The target is ClpA, the ATP-binding subunit of the ATP-dependent Clp protease from Streptomyces.

Target sequence: MDRMAHDTTPCTTPRFDALVAEAGRIAVSLGHRHTGAEHLMLALLRDPDAVPTQVLAELVEPSDIDKRLLTLVTSPTYHENRHTDRPRP

Starting nanobody, numbered sequentially along the chain: QVQLQESGGGLVQPGGSLRLSCAASGSISNILVMGWYRQAPGKQREPVAISDIDGFALYAEPVKGRFTISRDNAQNKVYLQMNSLKPEDTAVYYCWLLLDEGLRQSWGQGTQVTVSS

The predicted pose of the binder on its target:
């Protein structure tokens, strides 16, 4: 019988852990003080071996998504939204 | 290593126009985004306008309709045409770019724009 009473969360893989770390590095490289879904998506798009990236590449050019996303996360509108999403100083 | 050189700043009366230019040189990889930031006295540096390689551009709300960003990808240059200038546009304007490799940023030294009677 399986005794799994203490651990209901699946383990993460080394590739998943590396993607999360890369998302953080991307946020730092862009001068962002928070890591969000947009940074994880950028990390994923730039990992040609990831299954989701391979699937995307069959449907669209991943570099087109990457380019547009980078433009948006470096935009003035993104800058303003990050200030409104933060607790007040 | 990438070097950015701005030009075109100066003193202009309200309602006037200026065109800023910036040239990138050095160890240039693929430049994904180029643009302009500004910093007014006592304020934080803020993005003004950015453009990707295909000319998709985004602007800060206070400058929409007055400023136009454009790129010369063959010469690795970016421009900011500033029309209908107002005193609140007074700032140091910085050229900025984002390299594909490592998503590294590079900054110019800045050019002063002063809008005053």
């Amino acid at each position: 019988m399986d005794r799994m009473a203490h651990d209901t969360t699946p383990c993460t893989t080394p590739r998943f852990d590396a993607l999360v770390a890369e998302a953080g590095r991307i946020a730092v490289s862009l001068g962002h003080r928070h890591t969000g879904a947009e940074h994880l998506m950028l990390a994923l798009l730039r990992d040609p071996d990831a299954v989701p990236t391979q699937v995307l590449a069959e449907l669209v050019e991943p570099s087109d998504i990457d380019k547009r996303l980078l433009t948006l996360v470096t935009s003035p509108t993104y800058h303003e939204n990050r200030h409104t999403d933060r607790p007040r100083p | 290593q990438v070097q950015l050189q701005e030009s075109g700043g100066g003193l202009v009366q309200p309602g006037g126009s200026l065109r800023l230019s910036c040239a990138a040189s050095g160890s240039i990889s693929n430049i994904l985004v180029m643009g302009w930031y500004r910093q007014a006295p006592g304020k934080q540096r803020e993005p003004v306008a950015i453009s990707d390689i295909d000319g998709f551009a985004l602007y800060a709300e206070p400058v929409k309709g007055r400023f136009t960003i454009s790129r010369d990808n063959a010469q690795n240059k970016v421009y900011l045409q500033m029309n209908s200038l107002k005193p609140e546009d007074t700032a140091v304007y910085y050229c900025w770019l984002l390299l594909d490799e490592g998503l590294r940023q590079s900054w110019g030294q800045g050019t002063q724009v002063t809008v005053s009677s």

All structures and effects described here are model predictions, and none has been tested by experiment.

What does D100Y/E101D/G102T, in the binder's CDR3, do to the starting design?

Prediction: The variant is predicted to bind more tightly and becomes the parent. Asp100 forms a salt bridge with target Arg46 but lies near the like-charged Asp66. Tyr100 gives up that bridge, keeps the backbone hydrogen bond to Arg46, hydrogen-bonds to Asp66 and rests against Asp66, Lys67 and Leu70.

Asp101 gains a backbone bond to Arg46, while Thr102 loses the glycine's bonds to target Arg25 and Ser29. Elsewhere, binder Leu32 settles against Lys67 and Leu70, and binder Asp54 loses its salt bridge to Lys67. No single replacement can take the credit.

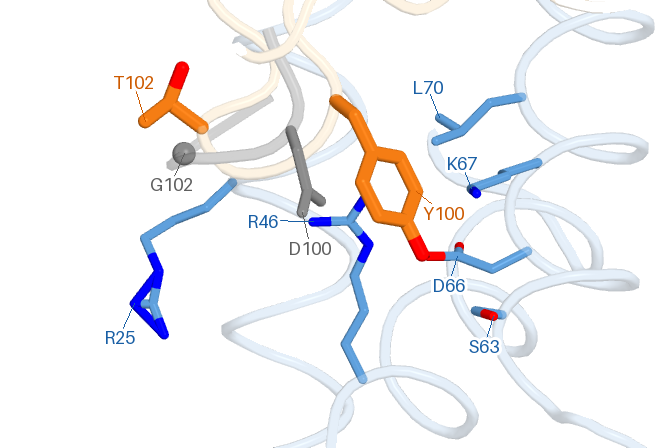
D100Y and G102T near target Arg46, Asp66, Lys67 and Leu70, with old side chains gray, new ones orange and target residues blue. Dashes in these pictures mark polar contacts in a single prediction; the text counts only contacts that most of the models share.

How does the parent respond to L32P in CDR1 with D52E/L58F in CDR2?

Prediction: This is expected to be a much weaker binder, and it cannot be placed reliably on the target. In the parent, Leu32 touches target Lys67 and Leu70, Asp52 touches Thr71, and Leu58 touches Ser75. Proline may distort the loop, or the larger side chains may fit poorly, but these effects cannot be separated.

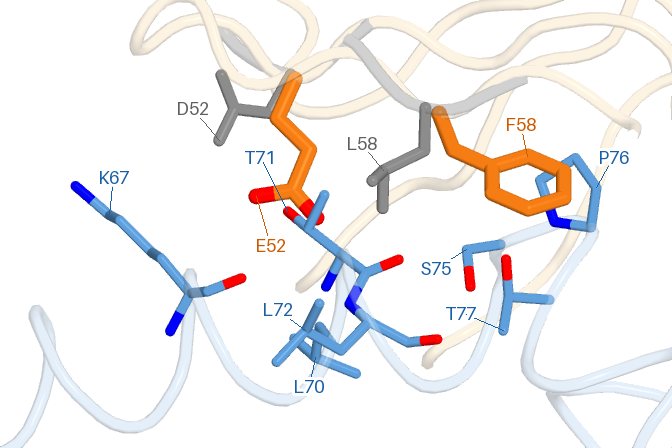
L58F and D52E laid onto the parent's pose, near target Lys67, Thr71 and Ser75.

What about L58H/Y100D/D101E, spanning CDR2 and CDR3?

Prediction: The variant is predicted to bind more weakly, so the parent stays. His58 still touches target Ser75, and Glu101 keeps the backbone bond to Arg46. Asp100, however, holds none of the tyrosine's contacts, and binder Leu32 and Leu98 slip off target Leu70 and Leu30, respectively. These losses may explain the decline, though no replacement is isolated.

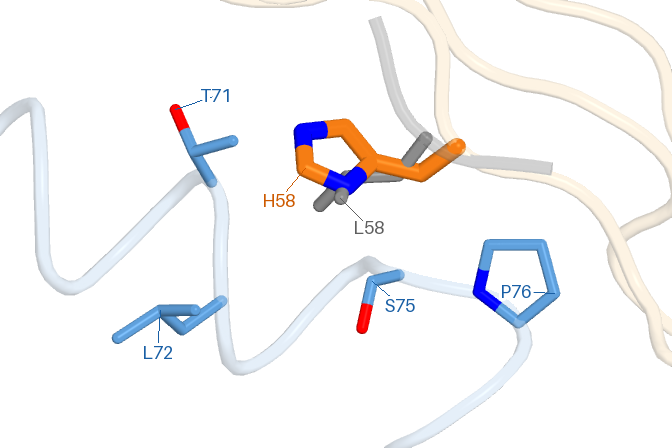
L58H near target Thr71, Leu72, Ser75 and Pro76.

What happens with L58W alone?

Prediction: A much weaker binder is expected, and the variant is dropped. Leu58 lies against target Ser75, whereas with tryptophan no dependable binding arrangement emerges. The large, rigid indole may be hard to accommodate here.

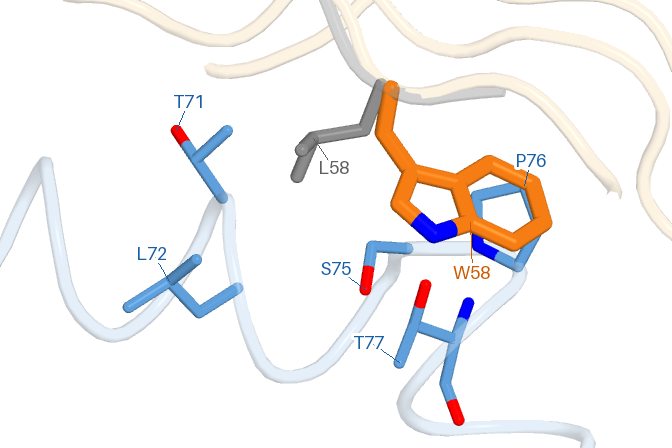
L58W laid onto the parent's pose, near target Ser75, Pro76 and Thr77.

How does D52H, in CDR2, compare with the parent?

Prediction: It is predicted to bind far more weakly and is set aside. Asp52 touches target Thr71, and His52 keeps that contact while adding a hydrogen bond, so the contacts do not explain the result. Losing a negative charge near target Lys67 and Arg68 is one possible cause.

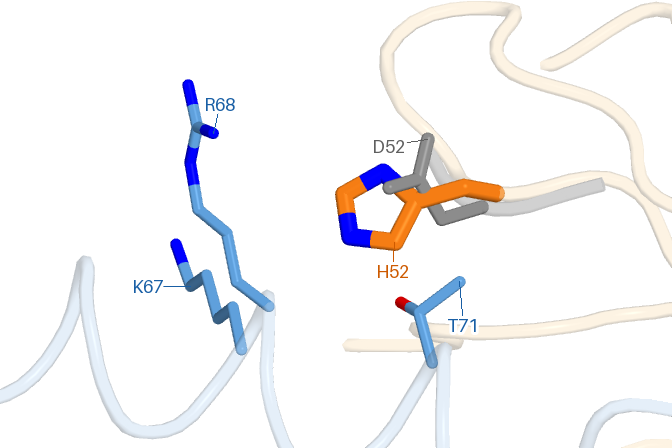
D52H near target Lys67, Arg68 and Thr71.

What is the effect of I50T, also in CDR2?

Prediction: This variant is expected to be a stronger binder, and it takes over as parent. Ile50 touches target Thr71, Ser75 and Pro76, while Thr50 touches only Pro76. Binder Glu61, in the framework, gains a backbone hydrogen bond to target Glu80. A smaller, more polar side chain may suit this hydroxyl-rich surface and let the chains settle together differently.

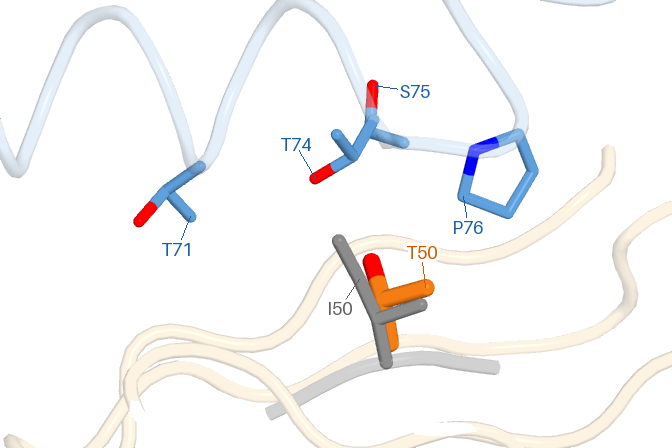
I50T near target Thr71, Thr74, Ser75 and Pro76.

What follows from D101S in CDR3?

Prediction: Predicted binding is about the same, and the parent keeps Asp101. Both residues make a backbone hydrogen bond to target Arg46. Such a bond needs no particular side chain, which probably explains why the charge is dispensable.

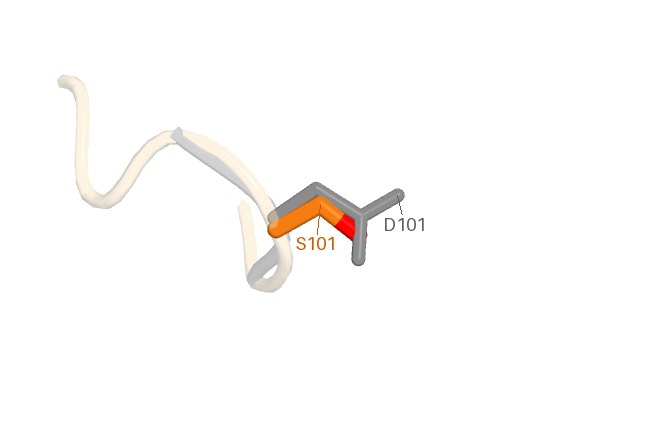
D101S, with no target residue close enough to be drawn.

How does Y59W, in CDR2, fare?

Prediction: The variant is expected to bind about as well as the parent and is not kept. Tyrosine and tryptophan both only graze target Pro76 and Thr77, so the larger ring finds little to engage. Binder Phe56 gains contact with target Thr71 and Leu72, without evident benefit.

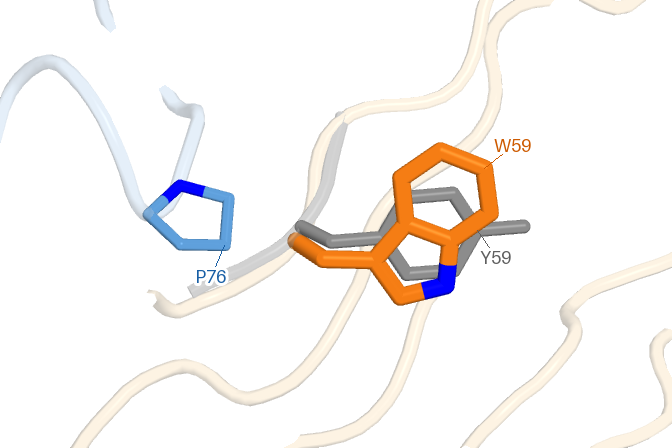
Y59W near target Pro76.

What does L32F/D52L/D101Y, with a replacement in each CDR, do?

Prediction: It is predicted to bind much more weakly, with no trustworthy placement on the target, so the parent stands. There, Leu32 meets target Lys67 and Leu70, Asp52 now hydrogen-bonds to Thr71, and Asp101 bonds to Arg46 through the backbone. Leucine cannot offer a side-chain hydrogen bond, and the aromatic rings add bulk, but the cause remains unresolved.

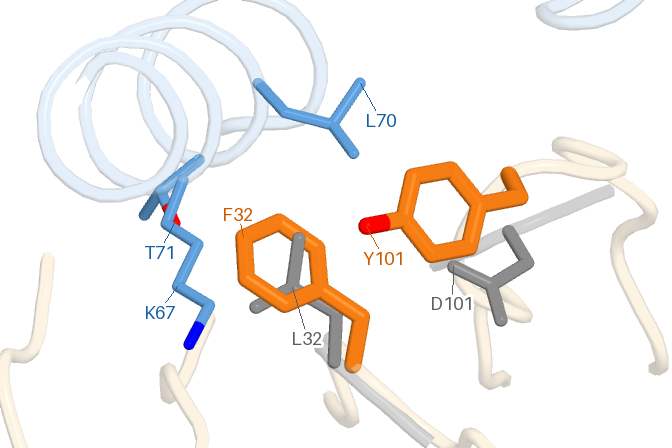
L32F and D101Y, shown with target Lys67, Leu70 and Thr71.

And L32N by itself, in CDR1?

Prediction: This is expected to be a far weaker binder and is not carried forward. Leu32 nestles against target Lys67 and Leu70, whereas Asn32 only brushes them and Thr71. Leucine and the hydrocarbon stem of lysine form a greasy patch, which a polar amide probably covers poorly.

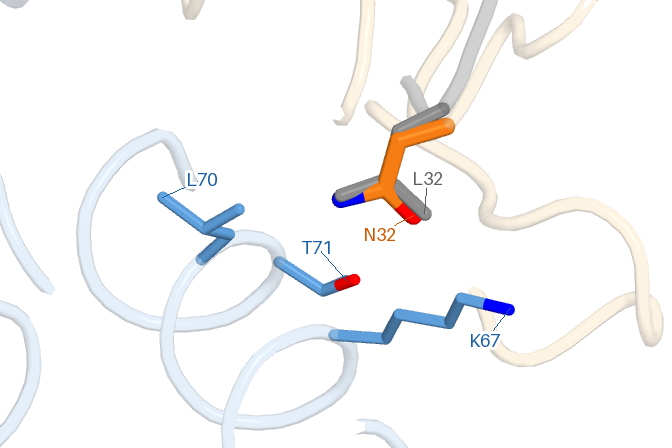
L32N near target Lys67, Leu70 and Thr71.

What happens with L58D in CDR2?

Prediction: The variant is predicted to bind more tightly and is the new parent. Leu58 simply leans on target Ser75. Asp58 touches Ser75 and Pro76, hydrogen-bonds to Ser75 and Thr77, and also bonds to the Thr77 backbone. A short carboxylate seems well suited to accepting hydrogen bonds from the hydroxyls and backbone amide where this target helix begins.

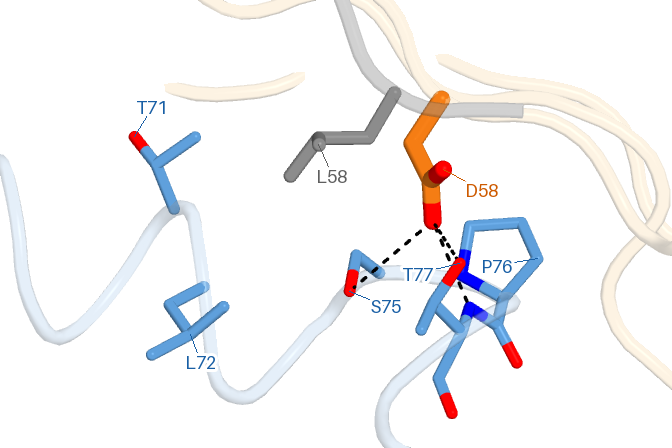
L58D near target Ser75, Pro76 and Thr77.

How does D58V compare at the same position?

Prediction: A weaker binder is expected, so Asp58 stays. Valine touches target Ser75, Pro76 and Thr77 but makes none of the aspartate's hydrogen bonds. This suggests that polar pairing matters more here than simply filling the space.

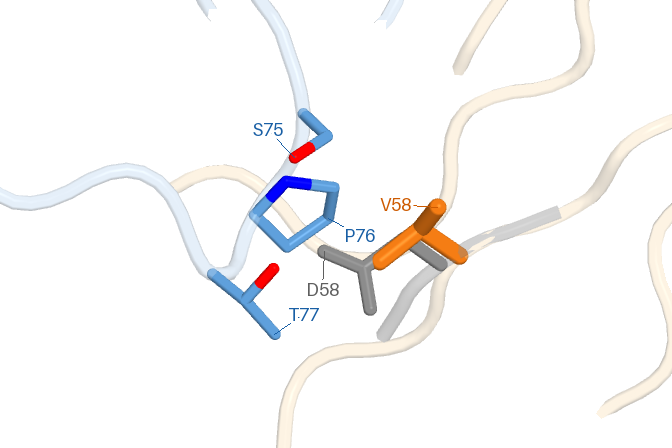
D58V near target Ser75, Pro76 and Thr77.

What is the effect of Y100E in CDR3?

Prediction: Binding is predicted to be essentially unchanged, and Tyr100 is retained. Glu100 keeps the backbone bond to target Arg46 and the contact with Lys67. It loses the tyrosine's hydrogen bond to Asp66 and its contact with Leu70, and brings like charge near Asp66. The contacts do not explain why this costs so little, but the ring appears not to be essential.

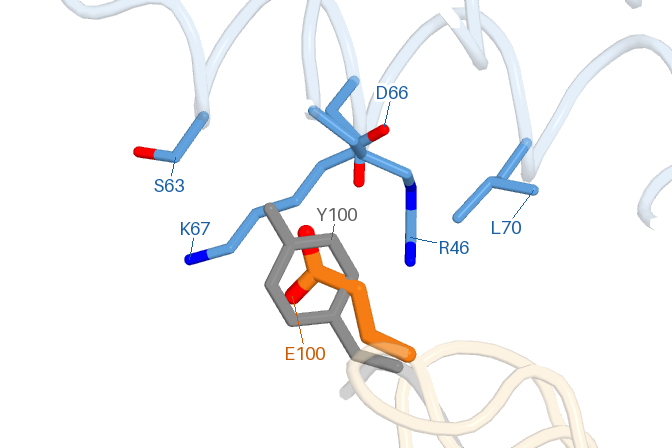
Y100E near target Arg46, Asp66, Lys67 and Leu70.

What about L32I/D52E/F56L, across CDR1 and CDR2?

Prediction: The variant is predicted to bind more weakly and is discarded. Ile32 still meets target Lys67 and Leu70, and Glu52 still hydrogen-bonds to Thr71. Leu56 loses the phenylalanine's contact with Thr71 and only skims Arg68, while binder Asp58 loses its bond to Ser75. Either loss could matter, and no replacement can be blamed alone.

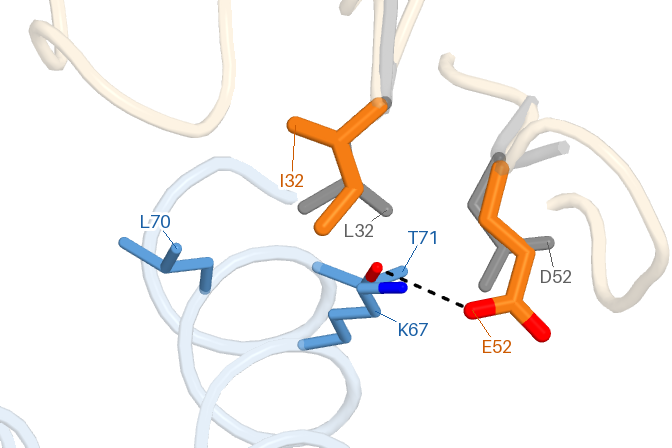
L32I and D52E near target Lys67, Leu70 and Thr71.

How does the parent respond to L103K in CDR3?

Prediction: This is expected to be a weaker binder, so Leu103 remains. Leucine sits against target Ile26, Arg46 and Leu70. Lysine gains a salt bridge with Asp66, but loses Ile26 and puts positive charge beside Arg46. Binder Asp52 and Asp58 also lose their bonds to target Thr71 and Ser75, respectively. The new bridge apparently cannot offset these costs.

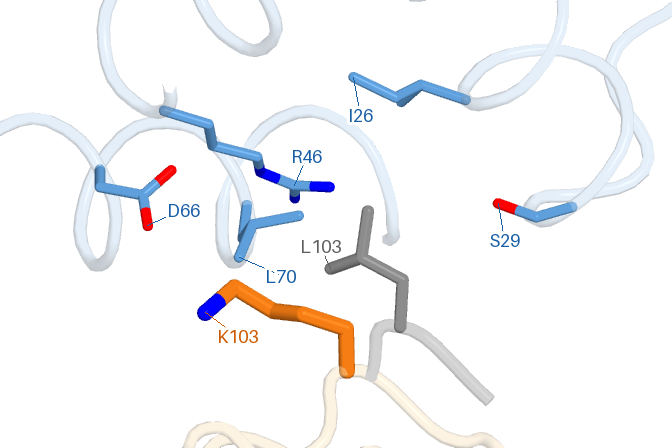
L103K near target Ile26, Arg46, Asp66 and Leu70.

What does D58T do in CDR2?

Prediction: It is predicted to bind more weakly, and the parent is kept. Thr58 touches target Ser75 and Pro76 but, despite its hydroxyl, reproduces none of the aspartate's hydrogen bonds. The carboxylate's charge and geometry seem to matter beyond polarity alone.

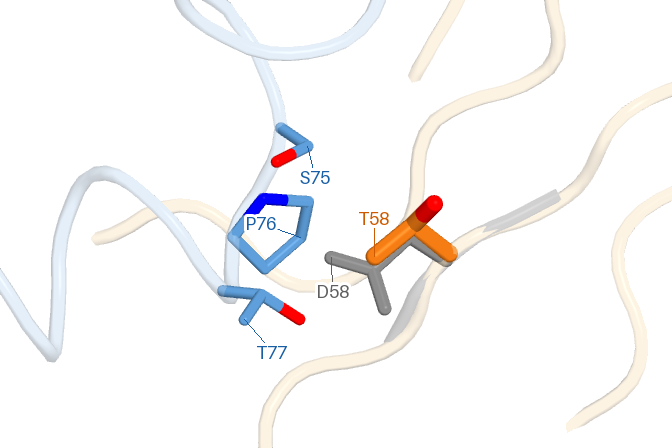
D58T near target Ser75, Pro76 and Thr77.

The best design overall carries I50T/L58D/D100Y/E101D/G102T. It is expected to be a much stronger binder than the starting nanobody, and its interface is modelled with confidence.

Final sequence: QVQLQESGGGLVQPGGSLRLSCAASGSISNILVMGWYRQAPGKQREPVATSDIDGFADYAEPVKGRFTISRDNAQNKVYLQMNSLKPEDTAVYYCWLLLYDTLRQSWGQGTQVTVSS

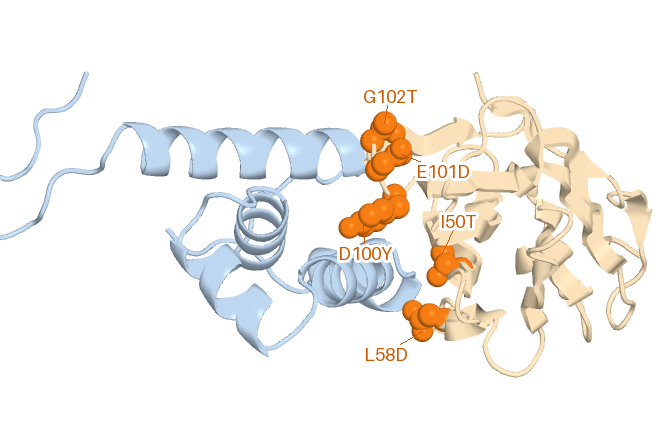
The final complex, with the target pale blue, the binder pale orange and side chains that differ from the start as orange spheres.

Against this target, the predictions favor hydrophobic side chains around target Leu70: binder Leu32 beside Lys67, and Leu103 beside Ile26. In CDR2 they favor a small Thr50 against target Pro76, Asp52 at Thr71, and Asp58 hydrogen-bonding to Ser75 and Thr77.

Binder positions 100 and 101 hold target Arg46 through backbone bonds and allow some choice, with tyrosine or glutamate at 100 and aspartate or serine at 101. Further support, never varied here, comes from binder Leu98 and Gln105 at target Leu30, Trp96 at Thr74, and Pro47 at Pro76 and His79.

The predictions argue against asparagine at binder position 32, histidine at 52, lysine at 103, and tryptophan, valine or threonine at 58. An added hydrogen bond or salt bridge does not by itself ensure tighter predicted binding.